User: What surface does this minibinder cover? The target is a gamma-glutamylcyclotransferase AIG2-like domain-containing protein from Actinomycetota.

Target sequence: MEKPPVFVYGTLKQGEKLFHHISHTVKEILPAYIEGTLYDTPFGYPLLVCGNAEDSPRITGTLLIPLDDLYDEMVRIIDVIEGEAGFSKELKEVTLESGSRLGAIVHCYHEPPPYAQPFYGTEWP

Starting binder: MSEEERLERSLDELIAIIRRFFDDDEAEEREEFIEEIRTSARERFRRFRRHNSSIIGEDPEDEFDFFITLFIRKVHRRLAEFMERRRRQ

Predicted structure:
């Protein structure tokens, strides 16, 4: 059985507003990239619409690797936060700086919600 | 300031943003949406205060902050649902 890490690209990144809710569960943080489109919101967080390697921009984020005995806790806390906002939990391939690809949990949308605003970059904020 | 005062302040800030998503001719719908949000927030806060169980197992300030975060996120989803229904009409 595989326990995929979590890819984050917004307020759950180290140094951002919500990181303190999960910081105690983090073993390691790695730069990583996912194919998709970023949107901003007037609420102080971004949205990712997941894409594919052939057609989508590469979005910069980080991979959160949980402590062995706190994996379920990290995922539960993130699922609660993102599920309340309507994000879908997906398993998507991400790319590390080495070029290696691996599966990670990503909270994203299939299409942008109506309050989404254009974001003209690949790394939020 | 008290948690109640912090809740009301957070609601006022959230509602100020939400108002921007209603047109001038949607005033009744806007105020109904806002009242539902305020009522829901106060009801959920009372339940949060009544229960001793911790959501994240940390100090009371972190628990209140987490509660506010979750509620605000829930409101963002409800706003999206309202806007989707309106667009489809």
């Amino acid at each position: 059985m595989e326990k995929p890490p979590v890819f984050v690209y917004g307020t759950l990144k180290q140094g951002e507003k919500l990181f303190h809710h999960i910081s105690h569960t983090v073993k390691e943080i790695l730069p990583a990239y996912i194919e998709g489109t970023l949107y901003d919101t007037p609420f102080g967080y971004p949205l990712l619409v997941c894409g594919n390697a052939e057609d989508s921009p590469r979005i910069t984020g980080t991979l959160l690797i949980p402590l062995d005995d706190l994996y379920d806790e990290m995922v539960r806390i993130i699922d609660v936060i993102e599920g309340e906002a309507g994000f879908s939990k997906e398993l998507k391939e991400v790319t590390l700086e080495s070029g290696s690809r691996l599966g990670a949990i990503v909270h994203c949308y299939h299409e942008p919600p109506p309050y989404a605003q254009p974001f003209y970059g690949t790394e939020w904020p | 300031m008290s948690e109640e005062e912090r809740l009301e302040r957070s609601l006022d800030e959230l509602i100020a943003i939400i108002r921007r998503f209603f047109d001038d001719d949607e005033a009744e719908e806007r105020e109904e949406f806002i009242e539902e949000i305020r009522t829901s927030a106060r009801e959920r806060f009372r339940r949060f205060r009544r229960h001793n169980s911790s959501i994240i197992g940390e100090d009371p300030e972190d628990e209140f902050d987490f509660f506010i975060t979750l509620f605000i996120r829930k409101v963002h989803r409800r706003l999206a649902e309202f806007m989707e229904r309106r667009r489809r009409q």

Advisor: It covers a largely hydrophobic helical face of the target, including Ile77, Val80 and Ile81, flanked by His20, His21 and Glu84, and extends to loops bearing Pro42, Phe43, Pro114 and Tyr115. The binder's third helix supplies most of the contacts. All structures and outcomes here are computed, with no experimental test behind them.

User: What happens with Ile17→Tyr in the binder's first helix and Phe71→Ile in its third?

Advisor: The pair is predicted to improve binding and becomes the baseline. Binder Ile17 lay against target Pro42 and Phe43, whereas tyrosine hydrogen-bonds to the Pro42 backbone. Position 71 has no lasting contact either way. The new bond may help, but contacts also shift elsewhere, with binder Arg44 gaining a salt bridge to target Glu84.

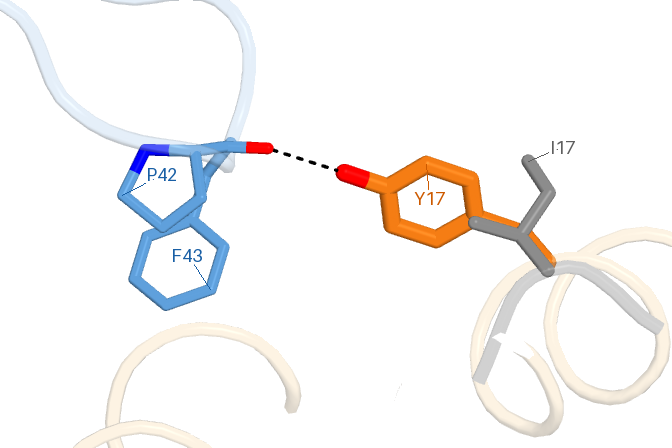
Ile17→Tyr near target Pro42 and Phe43, with the old binder overlaid on the new pose, the old side chain gray, the new one orange and target residues blue. Dashes in these pictures mark polar contacts in a single prediction; the text goes by what most predictions agree on, which may be fewer bonds.

User: And Arg73→Met with Ala80→Gly, both in the third helix?

Advisor: Predicted binding improves, so both are kept. Binder Arg73 had a hydrogen bond to target Thr11 and a salt bridge to Glu82. Methionine gives these up and nestles against target Ile81, Glu84 and Ala85, perhaps avoiding the cost of burying a charge. Binder Gly80 only grazes target Phe43 and Tyr115, where alanine pressed on them.

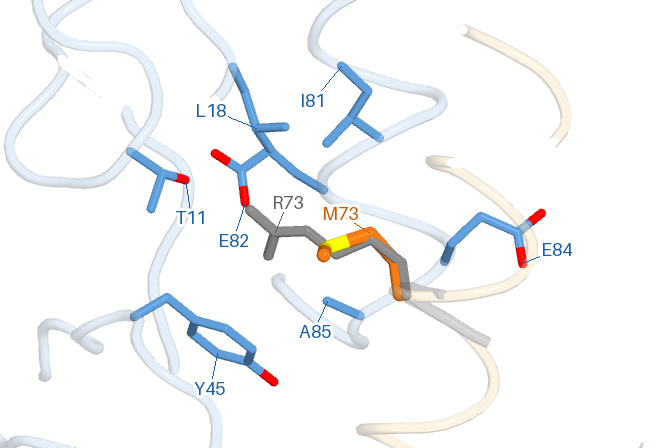
Arg73→Met among target Thr11, Tyr45, Ile81, Glu82, Glu84 and Ala85.

User: What about Ile56→Pro, in the loop before that helix?

Advisor: Predicted binding is essentially unchanged, and the baseline stays. Proline loses the contacts that binder Ile56 made with target His21 and Ile77, so these appear dispensable.

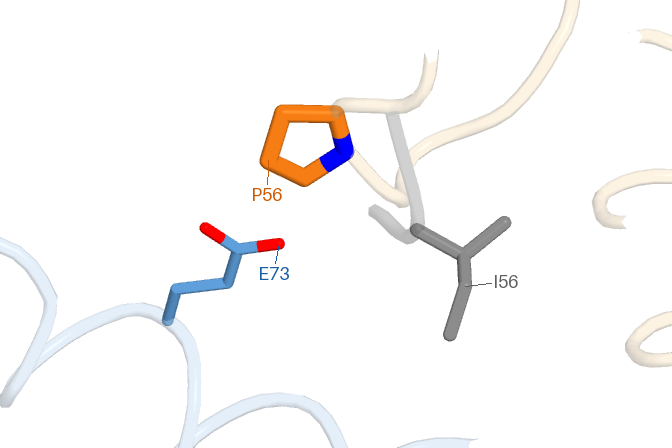
Ile56→Pro with target Glu73, the old binder overlaid on the new pose.

User: How does a mutant with Phe21→Leu, Arg44→Lys and Phe66→Ala fare, one substitution per helix?

Advisor: It is predicted to impair binding severely, and no reliable pose emerges. In the baseline, binder Phe21 rests on target Pro42 and Phe43, binder Arg44 pairs with target Glu84, and binder Phe66 covers target His21, Ile77, Val80 and Ile81. Removing that last ring is a plausible cause, though the three effects cannot be separated.

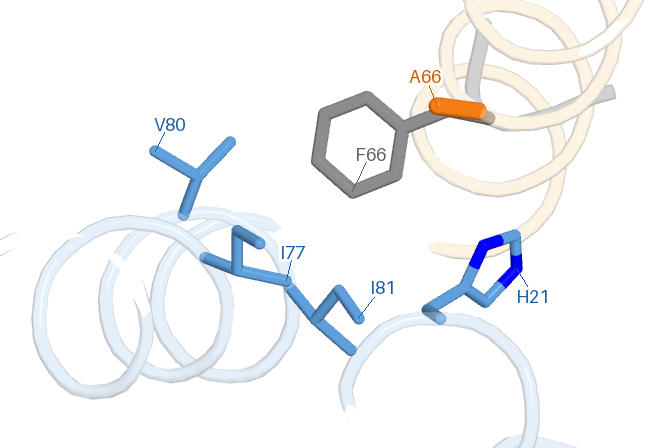
Phe66→Ala near target His21, Ile77, Val80 and Ile81, with the mutant overlaid on the earlier pose.

User: Suppose the loop takes Ile55→Val and the third helix Met83→Phe?

Advisor: That is predicted to impair binding, so neither is kept. The shorter valine still touches target Arg76 and Ile77 but no longer reaches Val80. Binder Phe83 retains target Phe43 while trading Pro42 for Tyr115. Lost hydrophobic cover or an awkwardly rigid ring could be responsible.

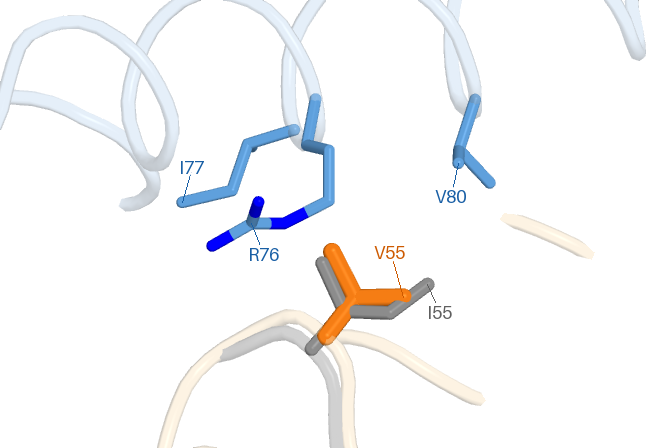
Ile55→Val beside target Arg76, Ile77 and Val80.

User: What do Asp65→His and Leu70→Phe do in the third helix?

Advisor: Predicted binding deteriorates sharply, and the binder cannot be placed with confidence. In the baseline, binder Asp65 hydrogen-bonds to target His20, and binder Leu70 fits against target Val80, Ile81 and Glu84. The larger rings might disrupt the bond or crowd the helical face.

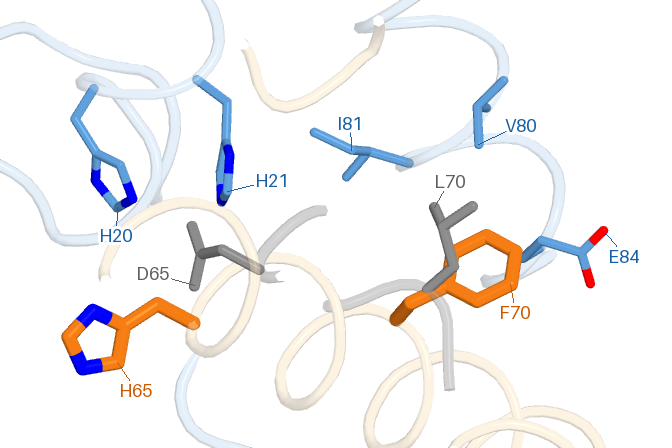
Asp65→His and Leu70→Phe with target His20, His21, Val80, Ile81 and Glu84.

User: And Lys74→Arg with Glu84→Thr, further along the binder?

Advisor: Together they are predicted to improve binding, giving a new baseline. Binder Lys74 scarcely met target Glu84, but arginine forms a salt bridge with it, plausibly through its longer reach and broad charged group. Binder Thr84 sits on target Pro114 as the glutamate did. Either substitution may contribute.

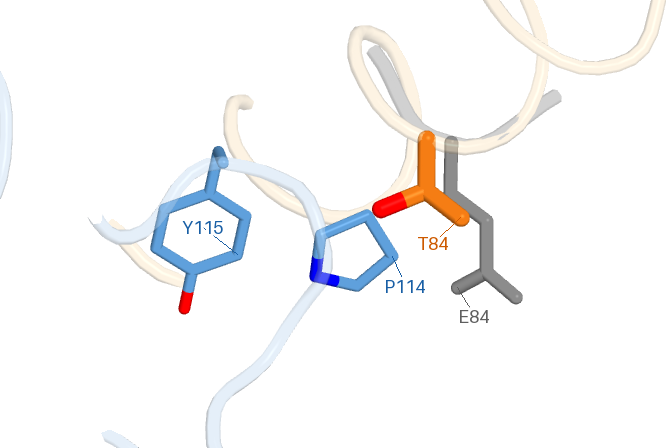
Binder Glu84→Thr beside target Pro114 and Tyr115.

User: What about Leu70→Tyr and His76→Phe in the same helix?

Advisor: A large loss of binding is predicted, with no dependable pose. Binder His76 normally lies against target Phe43 and Tyr45, and phenylalanine would remove its polar nitrogens. This is also another poor result with an aromatic ring at binder position 70, suggesting limited room by target Val80 and Ile81, although neither ring is tried alone.

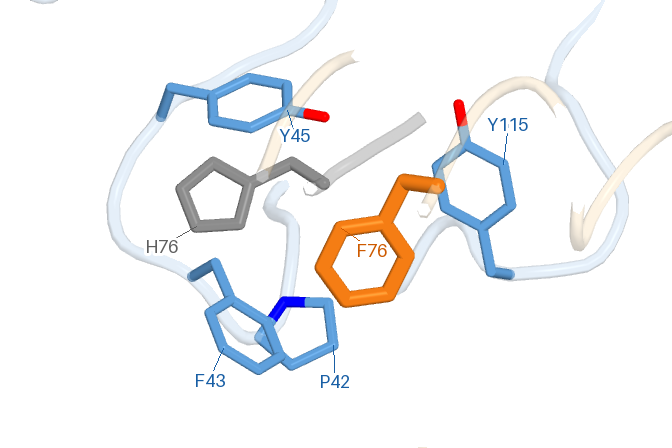
His76→Phe with target Pro42, Phe43, Tyr45 and Tyr115.

User: How about Asp65→Asn with Arg74→Ile?

Advisor: This mutant is predicted to impair binding and is set aside. Binder Asn65 loses the hydrogen bond to target His20 and only brushes His21. Binder Ile74 touches target Glu84 but cannot pair with its charge, and the bridge from binder Arg44 disappears too. Weaker polar anchoring is a reasonable explanation.

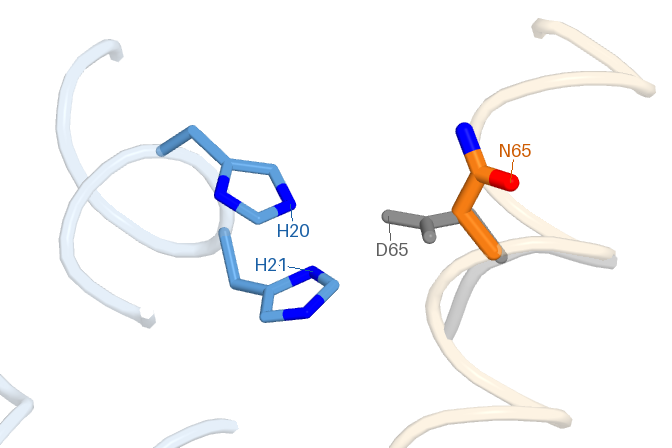
Asp65→Asn near target His20 and His21.

User: What follows from the binder's Phe66→Leu and Arg77→Gln?

Advisor: They are predicted to impair binding greatly. Binder Leu66 keeps target His21 and Ile81 but loses Ile77 and Val80, and several nearby contacts fall away. Binder Gln77 lies on target Ala85 and Gly86 just as arginine did. That points toward leucine being too small for the patch, without excluding an effect of the lost charge.

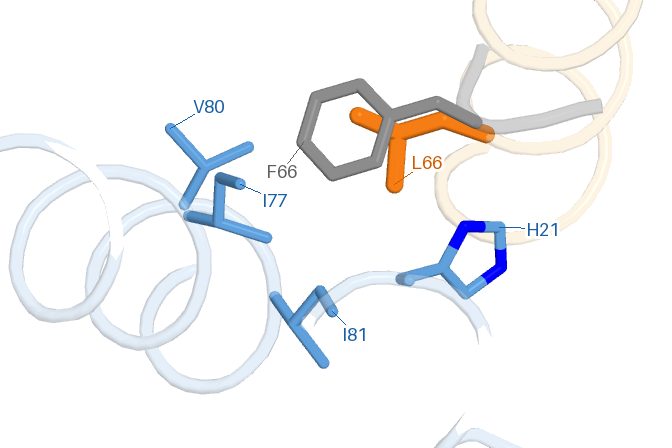
Phe66→Leu with target His21, Ile77, Val80 and Ile81.

User: And Gly80→Ala alone, restoring the binder's original residue?

Advisor: The reversal is predicted to impair binding, so glycine stays. Alanine again makes fuller contact with target Phe43 and Tyr115, and it generally favors helices, yet the design fares worse. Perhaps even a methyl group prevents the helix from settling against these rings.

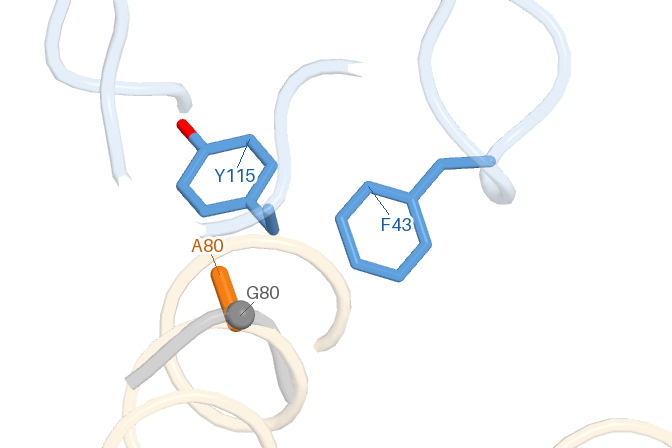
Gly80→Ala beside target Phe43 and Tyr115.

User: What if the binder carries Leu70→Glu and Arg77→Tyr?

Advisor: Predicted binding stays about level, and the baseline is retained. Binder Glu70 keeps only target Val80, losing Ile81 and Glu84. Binder Tyr77 still covers target Ala85 and Gly86, and binder Met83 gains target Tyr115. Either both substitutions are tolerated or one offsets the other; the contacts do not say which.

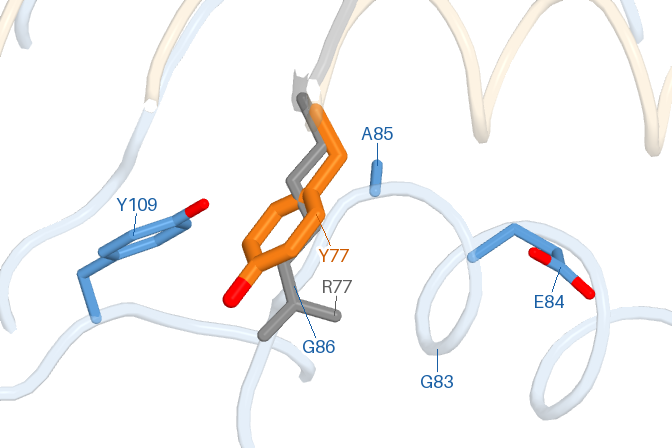
Arg77→Tyr with target Gly83, Glu84, Ala85, Gly86 and Tyr109.

User: How do Asp65→Asn, Met73→Gln and Leu79→Glu combine in the third helix?

Advisor: Binding is predicted to suffer heavily, and no trustworthy pose is found. Binder Met73 ordinarily contacts target Ile81, Glu84 and Ala85, while binder Leu79 rests on target Phe43. Polar replacements may suit those sites poorly, and the bond from binder Asp65 to target His20 is also at risk.

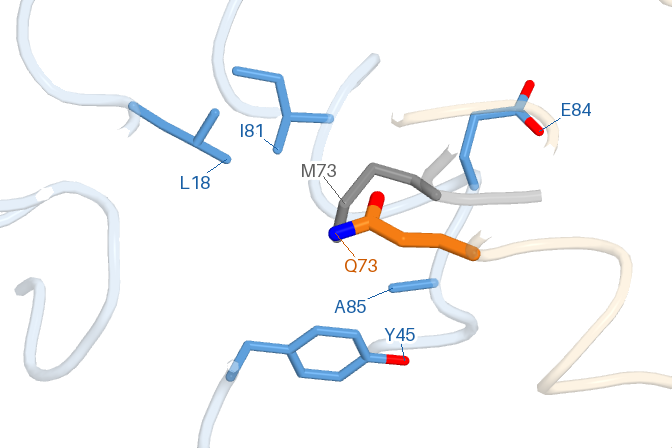
Met73→Gln among target Leu18, Tyr45, Ile81, Glu84 and Ala85.

User: What about Arg87→Ala, near the binder's C-terminus?

Advisor: On its own it is predicted to improve binding, and it joins the baseline. Arginine hydrogen-bonded to the backbone of target Pro114, while alanine simply rests against that proline. Binder Met83 also picks up target Tyr115. A compact nonpolar contact may be worth more here than a bond from a long, flexible side chain.

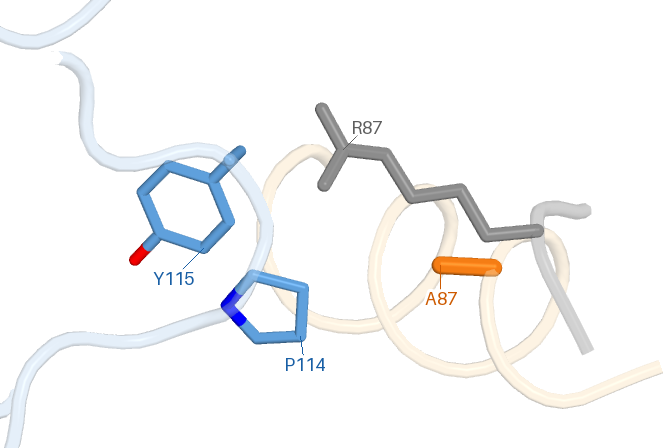
Arg87→Ala beside target Pro114 and Tyr115.

User: And the binder's Pro60→Ala, Phe66→Tyr and Arg77→His?

Advisor: The trio is predicted to improve binding and is carried forward. Binder Tyr66 preserves the phenylalanine's contacts and adds a hydrogen bond to the backbone of target Ile77. Binder His77 stays on target Ala85 and Gly86, bonding to the Ala85 backbone where arginine bonded to that of Gly83. Binder position 60 has no persistent contact before or after. The added bond could help, but no single substitution can be credited.

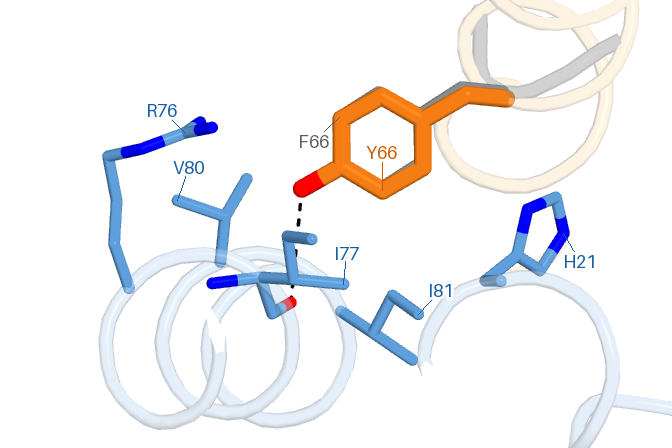
Phe66→Tyr with target His21, Arg76, Ile77, Val80 and Ile81.

User: What happens with Tyr66→Arg, Leu70→Ala and Arg74→Tyr?

Advisor: They are predicted to impair binding markedly. Binder Arg66 loses target Val80, Ile81 and the backbone bond, and brings a positive charge close to target Arg76. Binder Ala70 reaches only target Val80, and binder Tyr74 touches target Glu84 without a salt bridge. Poorer packing and less favorable charges probably add up.

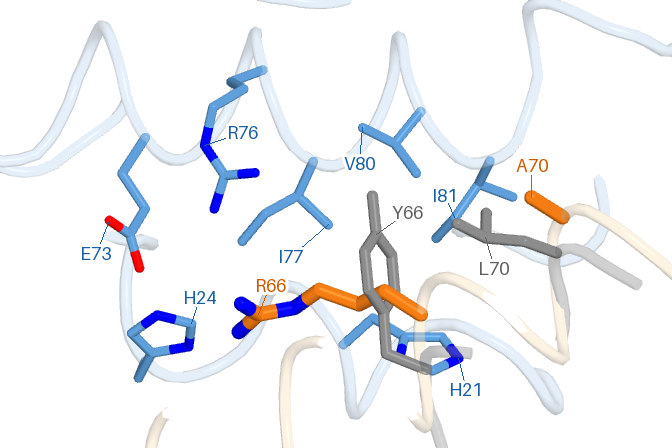
Tyr66→Arg and Leu70→Ala with target His21, Arg76, Ile77, Val80 and Ile81.

User: Which design comes out best overall?

Advisor: The baseline that gained Ala60, Tyr66 and His77. It also carries Tyr17, Ile71, Met73, Arg74, Gly80, Thr84 and Ala87. Its modelled interface is confident, and its predicted binding is far better than the starting design's.

Final binder: MSEEERLERSLDELIAYIRRFFDDDEAEEREEFIEEIRTSARERFRRFRRHNSSIIGEDAEDEFDYFITLIIMRVHHRLGEFMTRRARQ

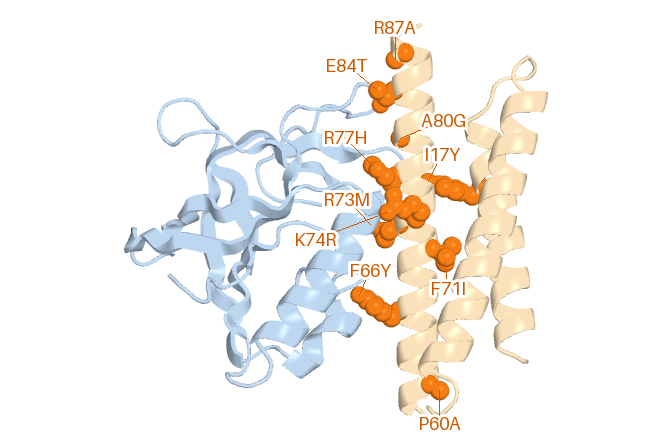
The final complex, with the target pale blue, the binder pale orange and side chains that differ from the start as orange spheres.

User: So what does this target want from a binder?

Advisor: The predictions favor an aromatic ring at binder position 66, over target His21, Ile77, Val80 and Ile81, with Leu70 and Met73 continuing along that helical face. They favor polar partners around it: binder Asp65 for target His20, and binder Arg44 and Arg74 for target Glu84. Binder position 77 seems more permissive, accepting arginine, tyrosine or histidine over target Ala85 and Gly86.

The best design covers target Pro42 and Phe43 with binder Tyr17, Phe21, His76, Leu79 and Met83. Small residues are favored nearby, with Gly80 facing target Phe43 and Tyr115 and Ala87 on target Pro114, and these two are supported by single substitutions.

On the less certain evidence of combined substitutions, the predictions argue against a smaller or positively charged residue at binder position 66, aromatic bulk at 70, polar replacements at 73 and 79 together, and giving up the charges at 65 and 74.